Designing a minibinder against a possible transcriptional regulator from Hyphomicrobiales

Target sequence: MRIRQLEFFVAVCETGSITQAAARLNVAQPALGLQLKSLEDQLGVVLLERTRRGAVPTEAGVIFLEEARHIIRRLSEVRRRLREFAGRQPRTITLGLTPSLTTVLTGRLLEIVPERLSNVRLQIFEEFSHTLLDRLGRGHLDLALAYSVPDGLKLRRKPLLQEVLFFVCAPGSPFDHPQPLPFADLTEPNFVMPSERDFVRQLVEETMAANRMTLKVPYQVESMQAMKELIARGMACGILPFGTIARELEAGILTVRPIVSPAITRTLSMVWSKDVAPAPQERQLATIIEELLAVMCQEHPAFTAPGSALIVSEPK

Starting binder sequence: MKKTRDEKRLLMLAIYYYTMKRLRKAKSKEELEEIIKEAVEELKDLPGKEYAIRRIREYAKSKM

Backbone model:
């Protein structure tokens, strides 16, 4: 079994097409197909199924895909570590942040990292939590800050803080009010939300279902900017974390109400691969991030330390 | 019957964000001072009031 065979298999799974995978990897399609057949023969299982729409993994192929990605990540890490040993060049660290954290954390990181980690070049990517976890699994990120990380993933995680979600509307909306919004009142507004893959949406809908309630969601949008635009125009309301709307709140473009009885809460975690030991520079960056978030928890009441009890108010 | 520190913190946040909205719309120094006075009283026994009061006063000062 050779690493190139794993790369071929993963490329077919990601593109859904042997032809496209061959093009992406700059190899002849018959050669790629032969290597995939050789891999299957060697393992004694069929990994790919041809369909009218291309190629998809079998049940065994899904299992092998996860392991193949892990092996490829391990080899990439070996090459990176040996290059670093052989040279004294700066290390690039790729950090994934959610939209809420990009807004509140990026400026501070870009000020502090050059001063405290002069050999580190920080690259920051903004994505929703589920996309960040997928990119970590593929080896496309070194580190991520993500919310509501599911159990059972092949990822390490460390809880960093807890926060509440806010009801968000346009100023002057019928829903704009000085008092907190009772959770039971969430059935009344029309909402804009991301897809059902989004962990924040899943949290809100699970909480609603546990209370035998359903949100009205006439708009589904994957863009945070588009969501905020719809809310600002008064076309819908939102349920969003503080960081995603901090600038709009400051500018008076959006307004918020805390949700109570119960509050809706989420846990932010630092996440990295289980199978890759962090480099010293990655551990140092992790420490800086922890320090910044600790300060943020002390300075901003929307955040609390991990393990703090968040309340569920009794019904009136 | 809201009785926990966390629920009082959420009330503090409601007062804070509403106060910031009022401060943005204020047109005079006298109006700013009245808004601050009302907010300080409403925040009186709430957790996190020191943060909220500091931010409110900083914003009002910058607007003058």
């Amino acid at each position: 079994m050779r690493i190139r065979q794993l790369e071929f298999f993963v490329a077919v799974c990601e593109t859904g097409s042997i032809t496209q995978a061959a093009a992406r990897l700059n190899v002849a399609q018959p050669a790629l197909g032969l290597q995939l057949k050789s891999l299957e023969d060697q393992l004694g299982v069929v990994l790919l199924e041809r369909t009218r729409r291309g190629a998809v993994p079998t049940e065994a192929g899904v299992i092998f895909l996860e392991e193949a990605r892990h092996i490829i990540r391990r080899l990439s890490e070996v090459r990176r570590r040996l290059r670093e040993f052989a040279g004294r060049q700066p290390r690039t660290i790729t950090l994934g942040l959610t939209p809420s954290l990009t807004t509140v954390l990026t400026g501070r990181l870009l000020e502090i990292v050059p001063e405290r980690l002069s050999n580190v070049r920080l690259q920051i990517f903004e994505e929703f939590s589920h996309t960040l976890l997928d990119r970590l699994g593929r080896g496309h990120l070194d580190l991520a800050l993500a919310y509501s990380v599911p159990d059972g993933l092949k990822l390490r995680r460390k809880p960093l803080l807890q926060e509440v979600l806010f009801f968000v509307c346009a100023p002057g909306s019928p829903f704009d009010h000085p008092q907190p919004l009772p959770f039971a009142d969430l059935t009344e507004p029309n909402f804009v939300m991301p897809s059902e893959r989004d962990f924040v949406r899943q949290l809100v809908e699970e909480t609603m279902a546990a209370n035998r309630m359903t949100l009205k969601v006439p708009y589904q949008v994957e863009s945070m900017q588009a969501m905020k635009e719809l809310i600002a125009r008064g076309m819908a309301c939102g349920i969003l974390p503080f960081g995603t709307i901090a600038r709009e709140l400051e500018a008076g473009i959006l307004t918020v109400r805390p949700i109570v009885s119960p509050a809706i809460t989420r846990t932010l975690s630092m996440v990295w691969s289980k199978d890759v030991a962090p480099a010293p520079q990655e551990r140092q960056l992790a420490t800086i991030i922890e320090e910044l978030l600790a300060v943020m928890c002390q300075e901003h009441p929307a955040f609390t330390a991990p393990g703090s009890a968040l309340i569920v108010s009794e019904p009136k | 019957m809201k009785k926990t520190r966390d629920e009082k913190r959420l009330l503090m946040l409601a007062i804070y964000y509403y106060t910031m909205k009022r401060l943005r719309k204020a047109k005079s120094k006298e109006e700013l001072e009245e808004i601050i006075k009302e907010a300080v009283e409403e925040l009186k026994d709430l957790p996190g009031k020191e943060y909220a009061i500091r931010r409110i006063r900083e914003y009002a000062k910058s607007k003058m």

All structures and effects on binding described here are computed predictions, not laboratory measurements.

1. Do p.Leu13His and p.Tyr17Phe leave the starting binder's affinity intact? Result: No, predicted affinity drops sharply. In the binder's first helix, Leu13 lies against target Phe166 and Pro301, while Tyr17 meets target Phe166, Phe242, Leu249 and Val256. The variant cannot be placed reliably. Polar histidine may suit this hydrophobic patch poorly, but the loss of tyrosine's hydroxyl could also matter.

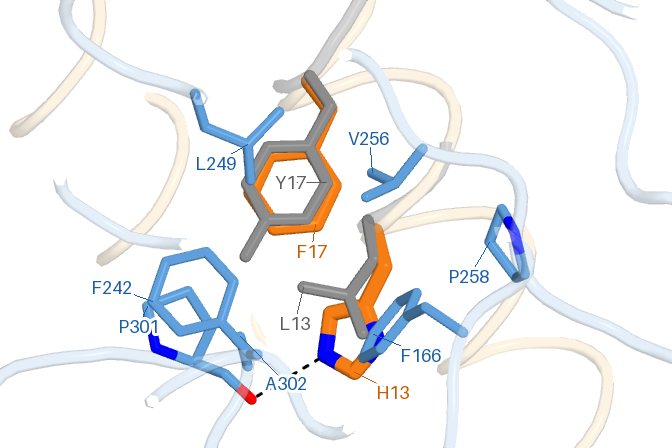
Changes p.Leu13His and p.Tyr17Phe near target Phe166, Phe242 and Pro301, with old side chains gray, new ones orange and target residues blue. Only one of the repeated predictions is pictured each time, with dashes for its possible hydrogen bonds; the text follows the consensus of the predictions, so the two can differ.

2. What is the impact of p.Leu10Ile and p.Leu13Phe on binding strength? Result: Predicted strength falls far below that of the starting design. Binder Leu10 normally rests on target Val164, Pro258 and Val260, but no dependable binding position emerges here. Both replacements are hydrophobic, so shape may be the difficulty: isoleucine branches nearer the backbone, and phenylalanine is bulkier.

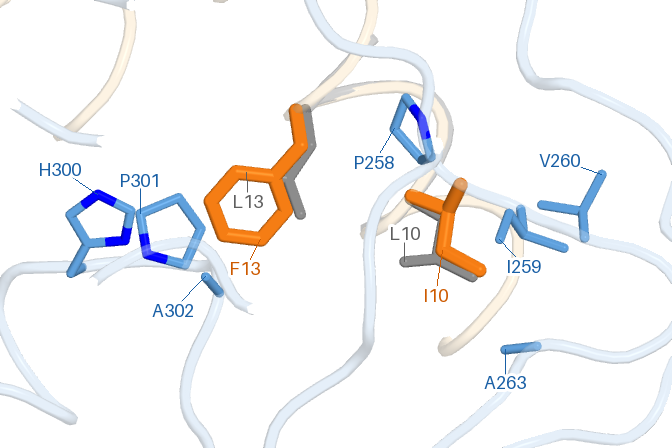
Changes p.Leu10Ile and p.Leu13Phe, overlaid on the earlier pose, near target Pro258, Val260 and Pro301.

3. Do p.Leu10Met and p.Tyr51Gln reduce how well the binder holds the target? Result: No, the modelled hold becomes firmer. Flexible Met10 keeps leucine's contacts and also reaches target Ala263. In the binder's third helix, Tyr51 lies along target Glu299, His300 and Pro301, whereas Gln51 hydrogen-bonds to the backbone of target Cys297 and Gln298. Either change could be responsible, and both carry forward in the best design so far.

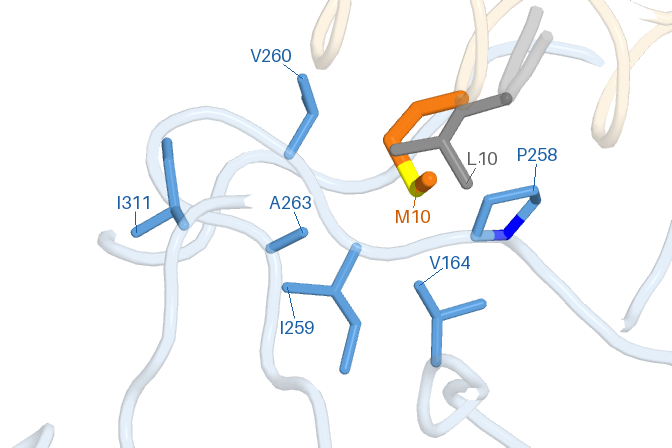
Change p.Leu10Met near target Val164, Pro258, Val260 and Ala263.

4. Does p.Leu13Val leave affinity intact? Result: No, predicted affinity drops steeply. In the best design so far, Leu13 sits among target Phe166, Pro258 and Pro301; with valine, the binder's placement becomes uncertain. This lone change suggests that hydrophobicity is not enough. Valine is shorter and less comfortable in a helix, and probably cannot fill the same space.

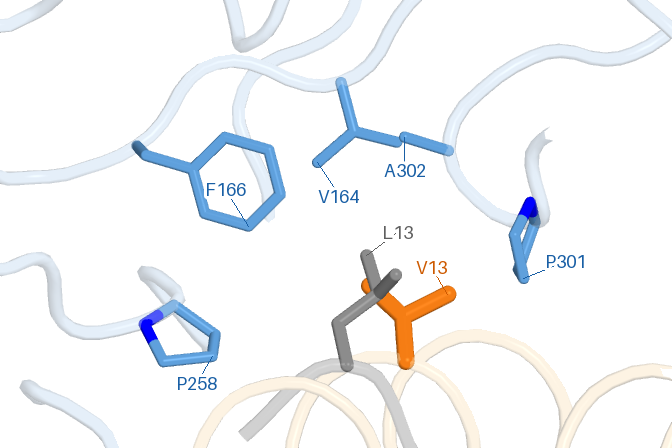
Change p.Leu13Val near target Phe166, Pro258 and Pro301.

5. How do p.Leu13Lys and p.Arg24Lys affect binding strength? Result: Predicted strength decreases greatly, and no trustworthy complex forms. Lysine at 13 would bring a charge into nonpolar surroundings. Lysine at 24 keeps the charge of the first-helix arginine that touches target Glu250 and Gly252, but has less reach. The earlier variants cast suspicion on position 13, although the two effects are not separated.

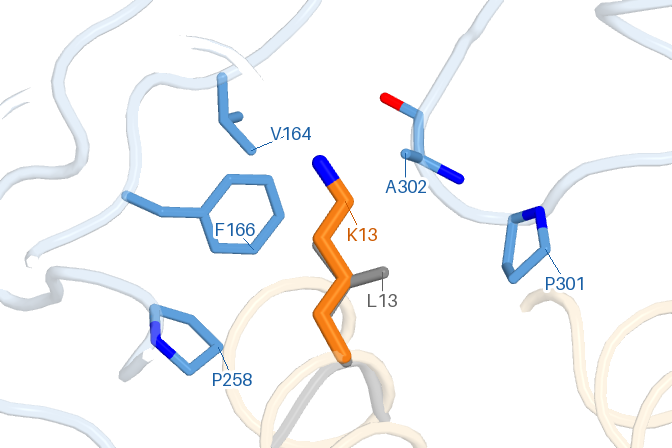
Change p.Leu13Lys, overlaid on the earlier pose, near target Phe166, Pro258 and Pro301.

6. Do p.Asp6Ala and p.Met10Leu loosen the binder's hold? Result: Yes, the computed hold is reduced. Binder Asp6 has no consistent partner, and Ala6 only grazes target Leu310. Returning to Leu10 gives up target Ala263, while binder Glu7 loses target Val260 and Ser261, and binder Leu13 loses target Pro258. This fits a benefit from methionine's reach, though alanine may share responsibility.

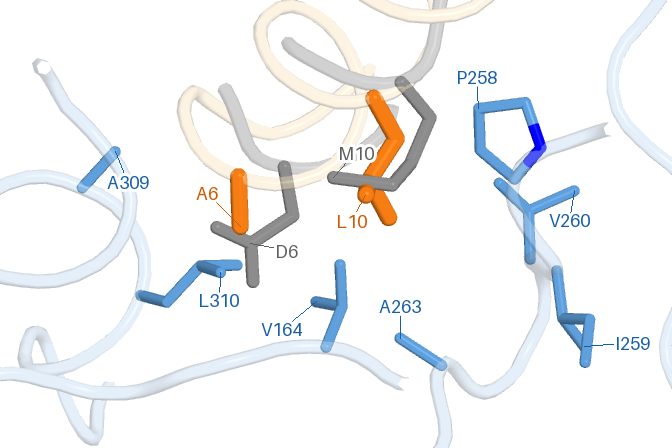
Changes p.Asp6Ala and p.Met10Leu near target Val260, Ala263 and Leu310.

7. Does p.Lys21Arg leave affinity intact? Result: Predicted affinity actually increases. Lys21, in the binder's first helix, forms a salt bridge with target Asp176. Arginine keeps it and adds a hydrogen bond to target Thr255, plausibly because its broad guanidinium group can serve two partners. Binder Tyr59 also gains a hydrogen bond to target Glu250. The change joins the best design so far.

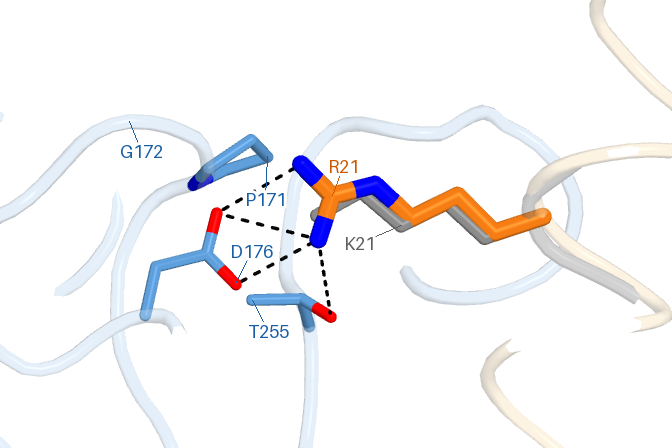
Change p.Lys21Arg near target Asp176 and Thr255.

8. What does p.Tyr17Trp do to binding strength? Result: Predicted strength decreases. Tryptophan retains target Phe242, Leu249 and Val256 but exchanges Phe166 for His300. Elsewhere, binder Arg21 loses its bond to target Thr255, and binder Glu7 and Arg24 lose contact with target Val260 and Glu250, respectively. The larger ring system may nudge the whole helix out of place.

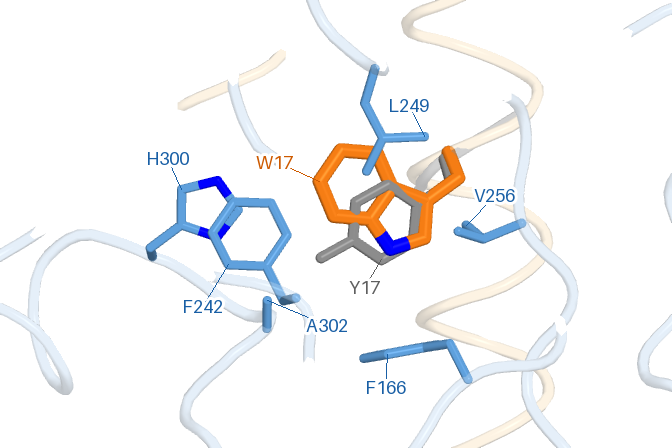
Change p.Tyr17Trp near target Phe166, Phe242, Leu249 and His300.

9. Do p.Leu13Ala and p.Arg55Asn weaken the hold on the target? Result: Yes, the modelled hold is much weaker, with no reliable placement. Alanine would leave a gap where Leu13 meets target Phe166, Pro258 and Pro301. In the third helix, asparagine replaces a long, positive side chain lying against target Glu299. Either loss could hurt.

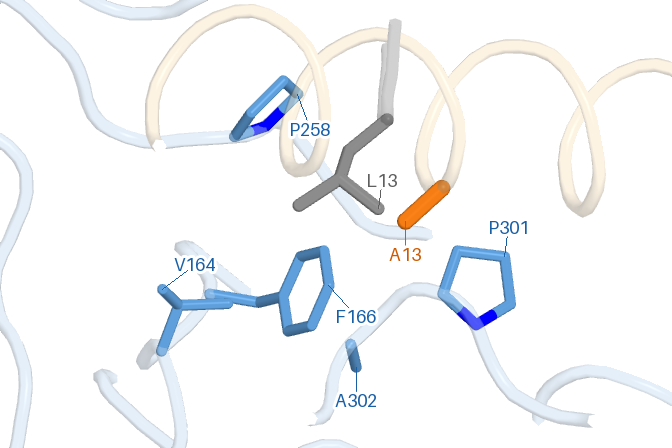
Change p.Leu13Ala near target Phe166, Pro258 and Pro301.

10. Does p.Arg9Tyr leave affinity intact? Result: Yes, predicted affinity is about the same. Binder Arg9 hydrogen-bonds to the backbone of target Ala302 and touches Thr304. Tyrosine bonds to the backbone of target Pro301 instead, keeps Thr304 and adds Leu310. One backbone bond apparently substitutes for another, and the best design so far keeps arginine.

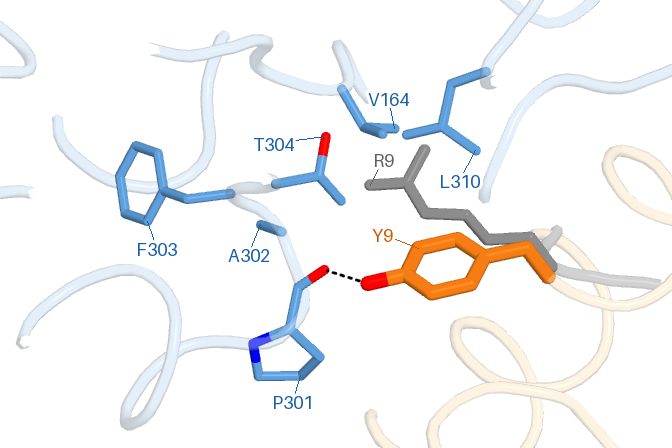
Change p.Arg9Tyr near target Pro301, Ala302, Thr304 and Leu310.

11. What is the impact of p.Tyr17Arg on binding strength? Result: Predicted strength falls sharply, and the binder finds no convincing position. The change replaces an aromatic ring with a flexible, charged side chain amid target Phe166, Phe242, Leu249 and Val256. Together with the tryptophan variant, it suggests that this pocket needs an uncharged ring of about tyrosine's size.

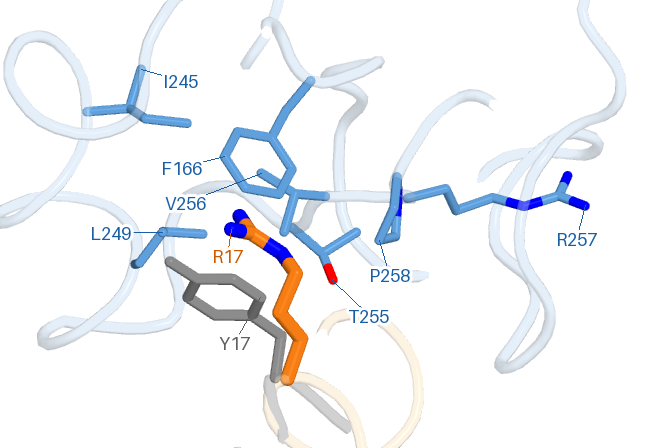
Change p.Tyr17Arg, overlaid on the earlier pose, near target Phe166, Leu249 and Val256.

12. Do p.Arg21His and p.Tyr59Phe reduce the binder's hold? Result: Yes, the computed hold is greatly reduced, leaving the pose uncertain. Histidine is shorter than arginine and mostly neutral, so it is unlikely to link target Asp176 and Thr255. Phenylalanine, in the third helix, lacks the hydroxyl that bonds to target Glu250. Their separate costs are unknown.

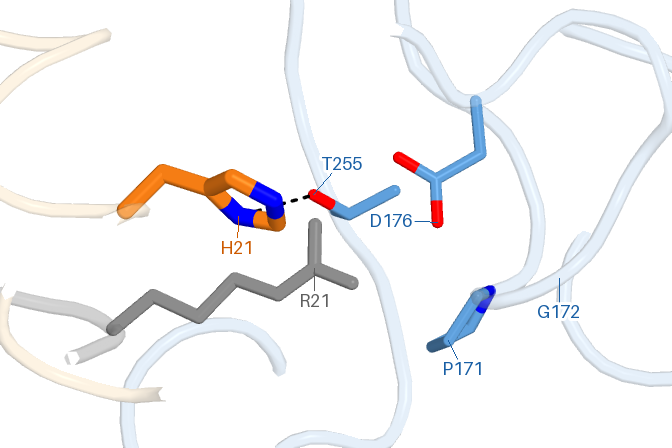
Change p.Arg21His near target Asp176 and Thr255.

13. Does p.Gln51Glu leave affinity intact? Result: No, predicted affinity drops. Binder Gln51 bonds to the backbone of target Cys297 and Gln298, whereas Glu51 merely rests against target Glu299. Binder Arg54 and Tyr59 also lose their bonds to target Gln298 and Glu250, respectively. Glutamate cannot donate hydrogen bonds as an amide does, and the neighboring acid may repel it.

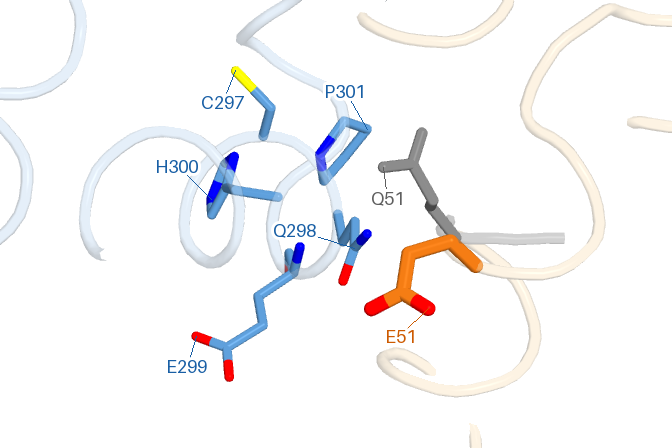
Change p.Gln51Glu near target Cys297, Gln298 and Glu299.

14. How does p.Leu11Phe affect binding strength? Result: Predicted strength is essentially unaffected. Leucine and phenylalanine at this first-helix position both lie against target Pro180, and the ring finds no further partner. Either hydrophobic side chain seems adequate, and the best design so far retains leucine.

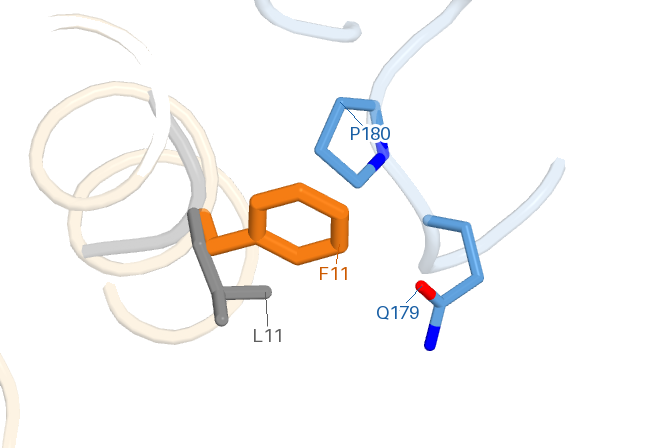
Change p.Leu11Phe near target Gln179 and Pro180.

15. Do p.Arg5Tyr and p.Asp6Glu loosen the hold on the target? Result: No, the modelled hold becomes firmer. Neither original residue, near the start of the first helix, makes a lasting contact. Tyr5 just brushes target Leu310, while the longer Glu6 hydrogen-bonds to the backbone of target Ser261 and Ala263 and lies against Pro262 and Ala263. Binder Arg9 trades its bond to target Ala302 for contact with Leu310. Glutamate's reach is a plausible explanation, but it is not tested alone. Both changes enter the best design so far.

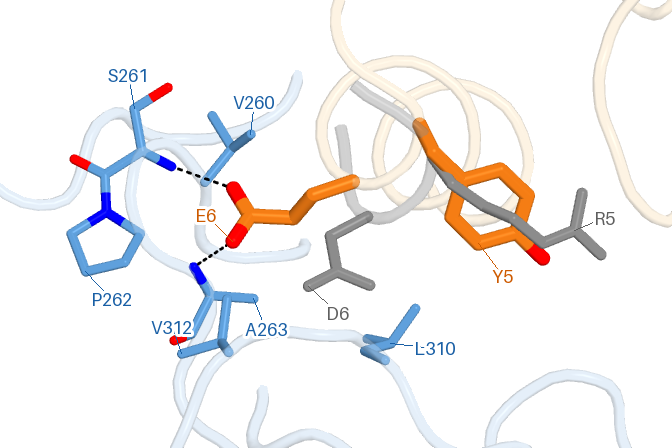
Changes p.Arg5Tyr and p.Asp6Glu near target Ser261, Pro262, Ala263 and Leu310.

16. Do p.Arg24Thr and p.Gln51Glu leave affinity intact? Result: No, predicted affinity drops steeply. Binder Arg24 hydrogen-bonds to the backbone of target Leu249 and Glu250, but short Thr24 scarcely reaches Glu250. Glu51 makes no consistent contact, and binder Tyr59 again loses its bond to target Glu250. Glutamate alone costs less in variant 13, so threonine probably adds to the loss, although the parent designs differ.

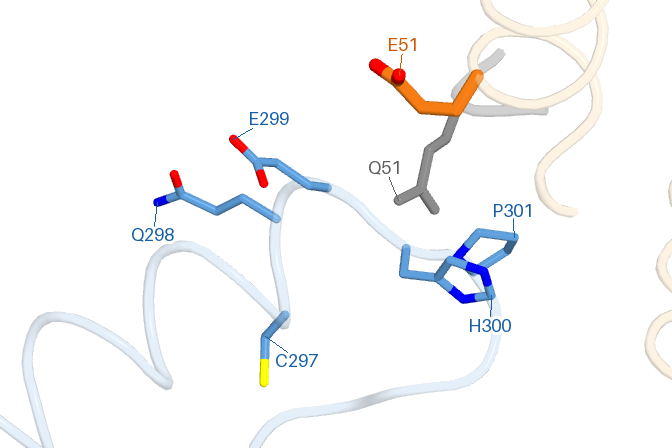
Change p.Gln51Glu near target Cys297, Gln298 and Pro301.

17. What is the impact of p.Leu11Phe and p.Arg21Tyr on binding strength? Result: Predicted strength decreases greatly, and the binder cannot be positioned with confidence. Phenylalanine beside target Pro180 is tolerated in variant 14, which points to position 21. Neutral tyrosine cannot reproduce arginine's salt bridge with target Asp176 and may also miss target Thr255.

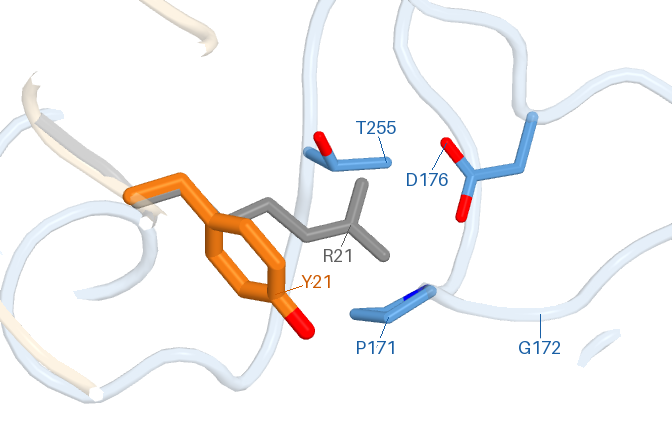
Change p.Arg21Tyr, overlaid on the earlier pose, near target Asp176 and Thr255.

The overall best is variant 15, which carries p.Arg5Tyr, p.Asp6Glu, p.Leu10Met, p.Lys21Arg and p.Tyr51Gln. It is predicted to bind far better than the starting design, with a confidently modelled interface.

Final binder sequence: MKKTYEEKRMLMLAIYYYTMRRLRKAKSKEELEEIIKEAVEELKDLPGKEQAIRRIREYAKSKM

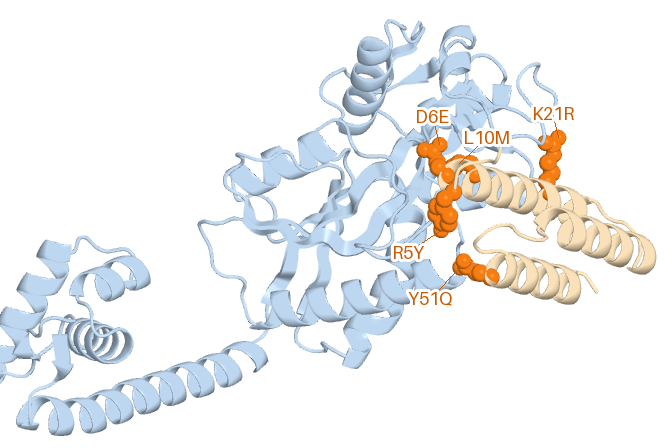
The final complex, with the target pale blue, the binder pale orange and side chains that differ from the start as orange spheres.

For this target, the predictions favor a closely fitted hydrophobic face on the binder's first helix: Leu13 against target Phe166, Pro258 and Pro301, Tyr17 against target Phe166, Phe242, Leu249 and Val256, and probably flexible Met10 reaching from target Val164 to Ala263. Binder position 11 accepts leucine or phenylalanine, and position 9 arginine or tyrosine.

Around that face, they favor long polar side chains. Binder Arg21 links target Asp176 and Thr255, while binder Glu6, Arg24 and Gln51 bond to the target's backbone near Ser261, Glu250 and Gln298, respectively. Binder Arg55 and Tyr59 add bonds to target Glu299 and Glu250, though neither is tested alone.

On the binder, the predictions argue most directly against valine at 13, tryptophan or arginine at 17, and glutamate at 51. Combined changes also caution against any other replacement of Leu13, losing the positive charge at 21, or shortening Arg24.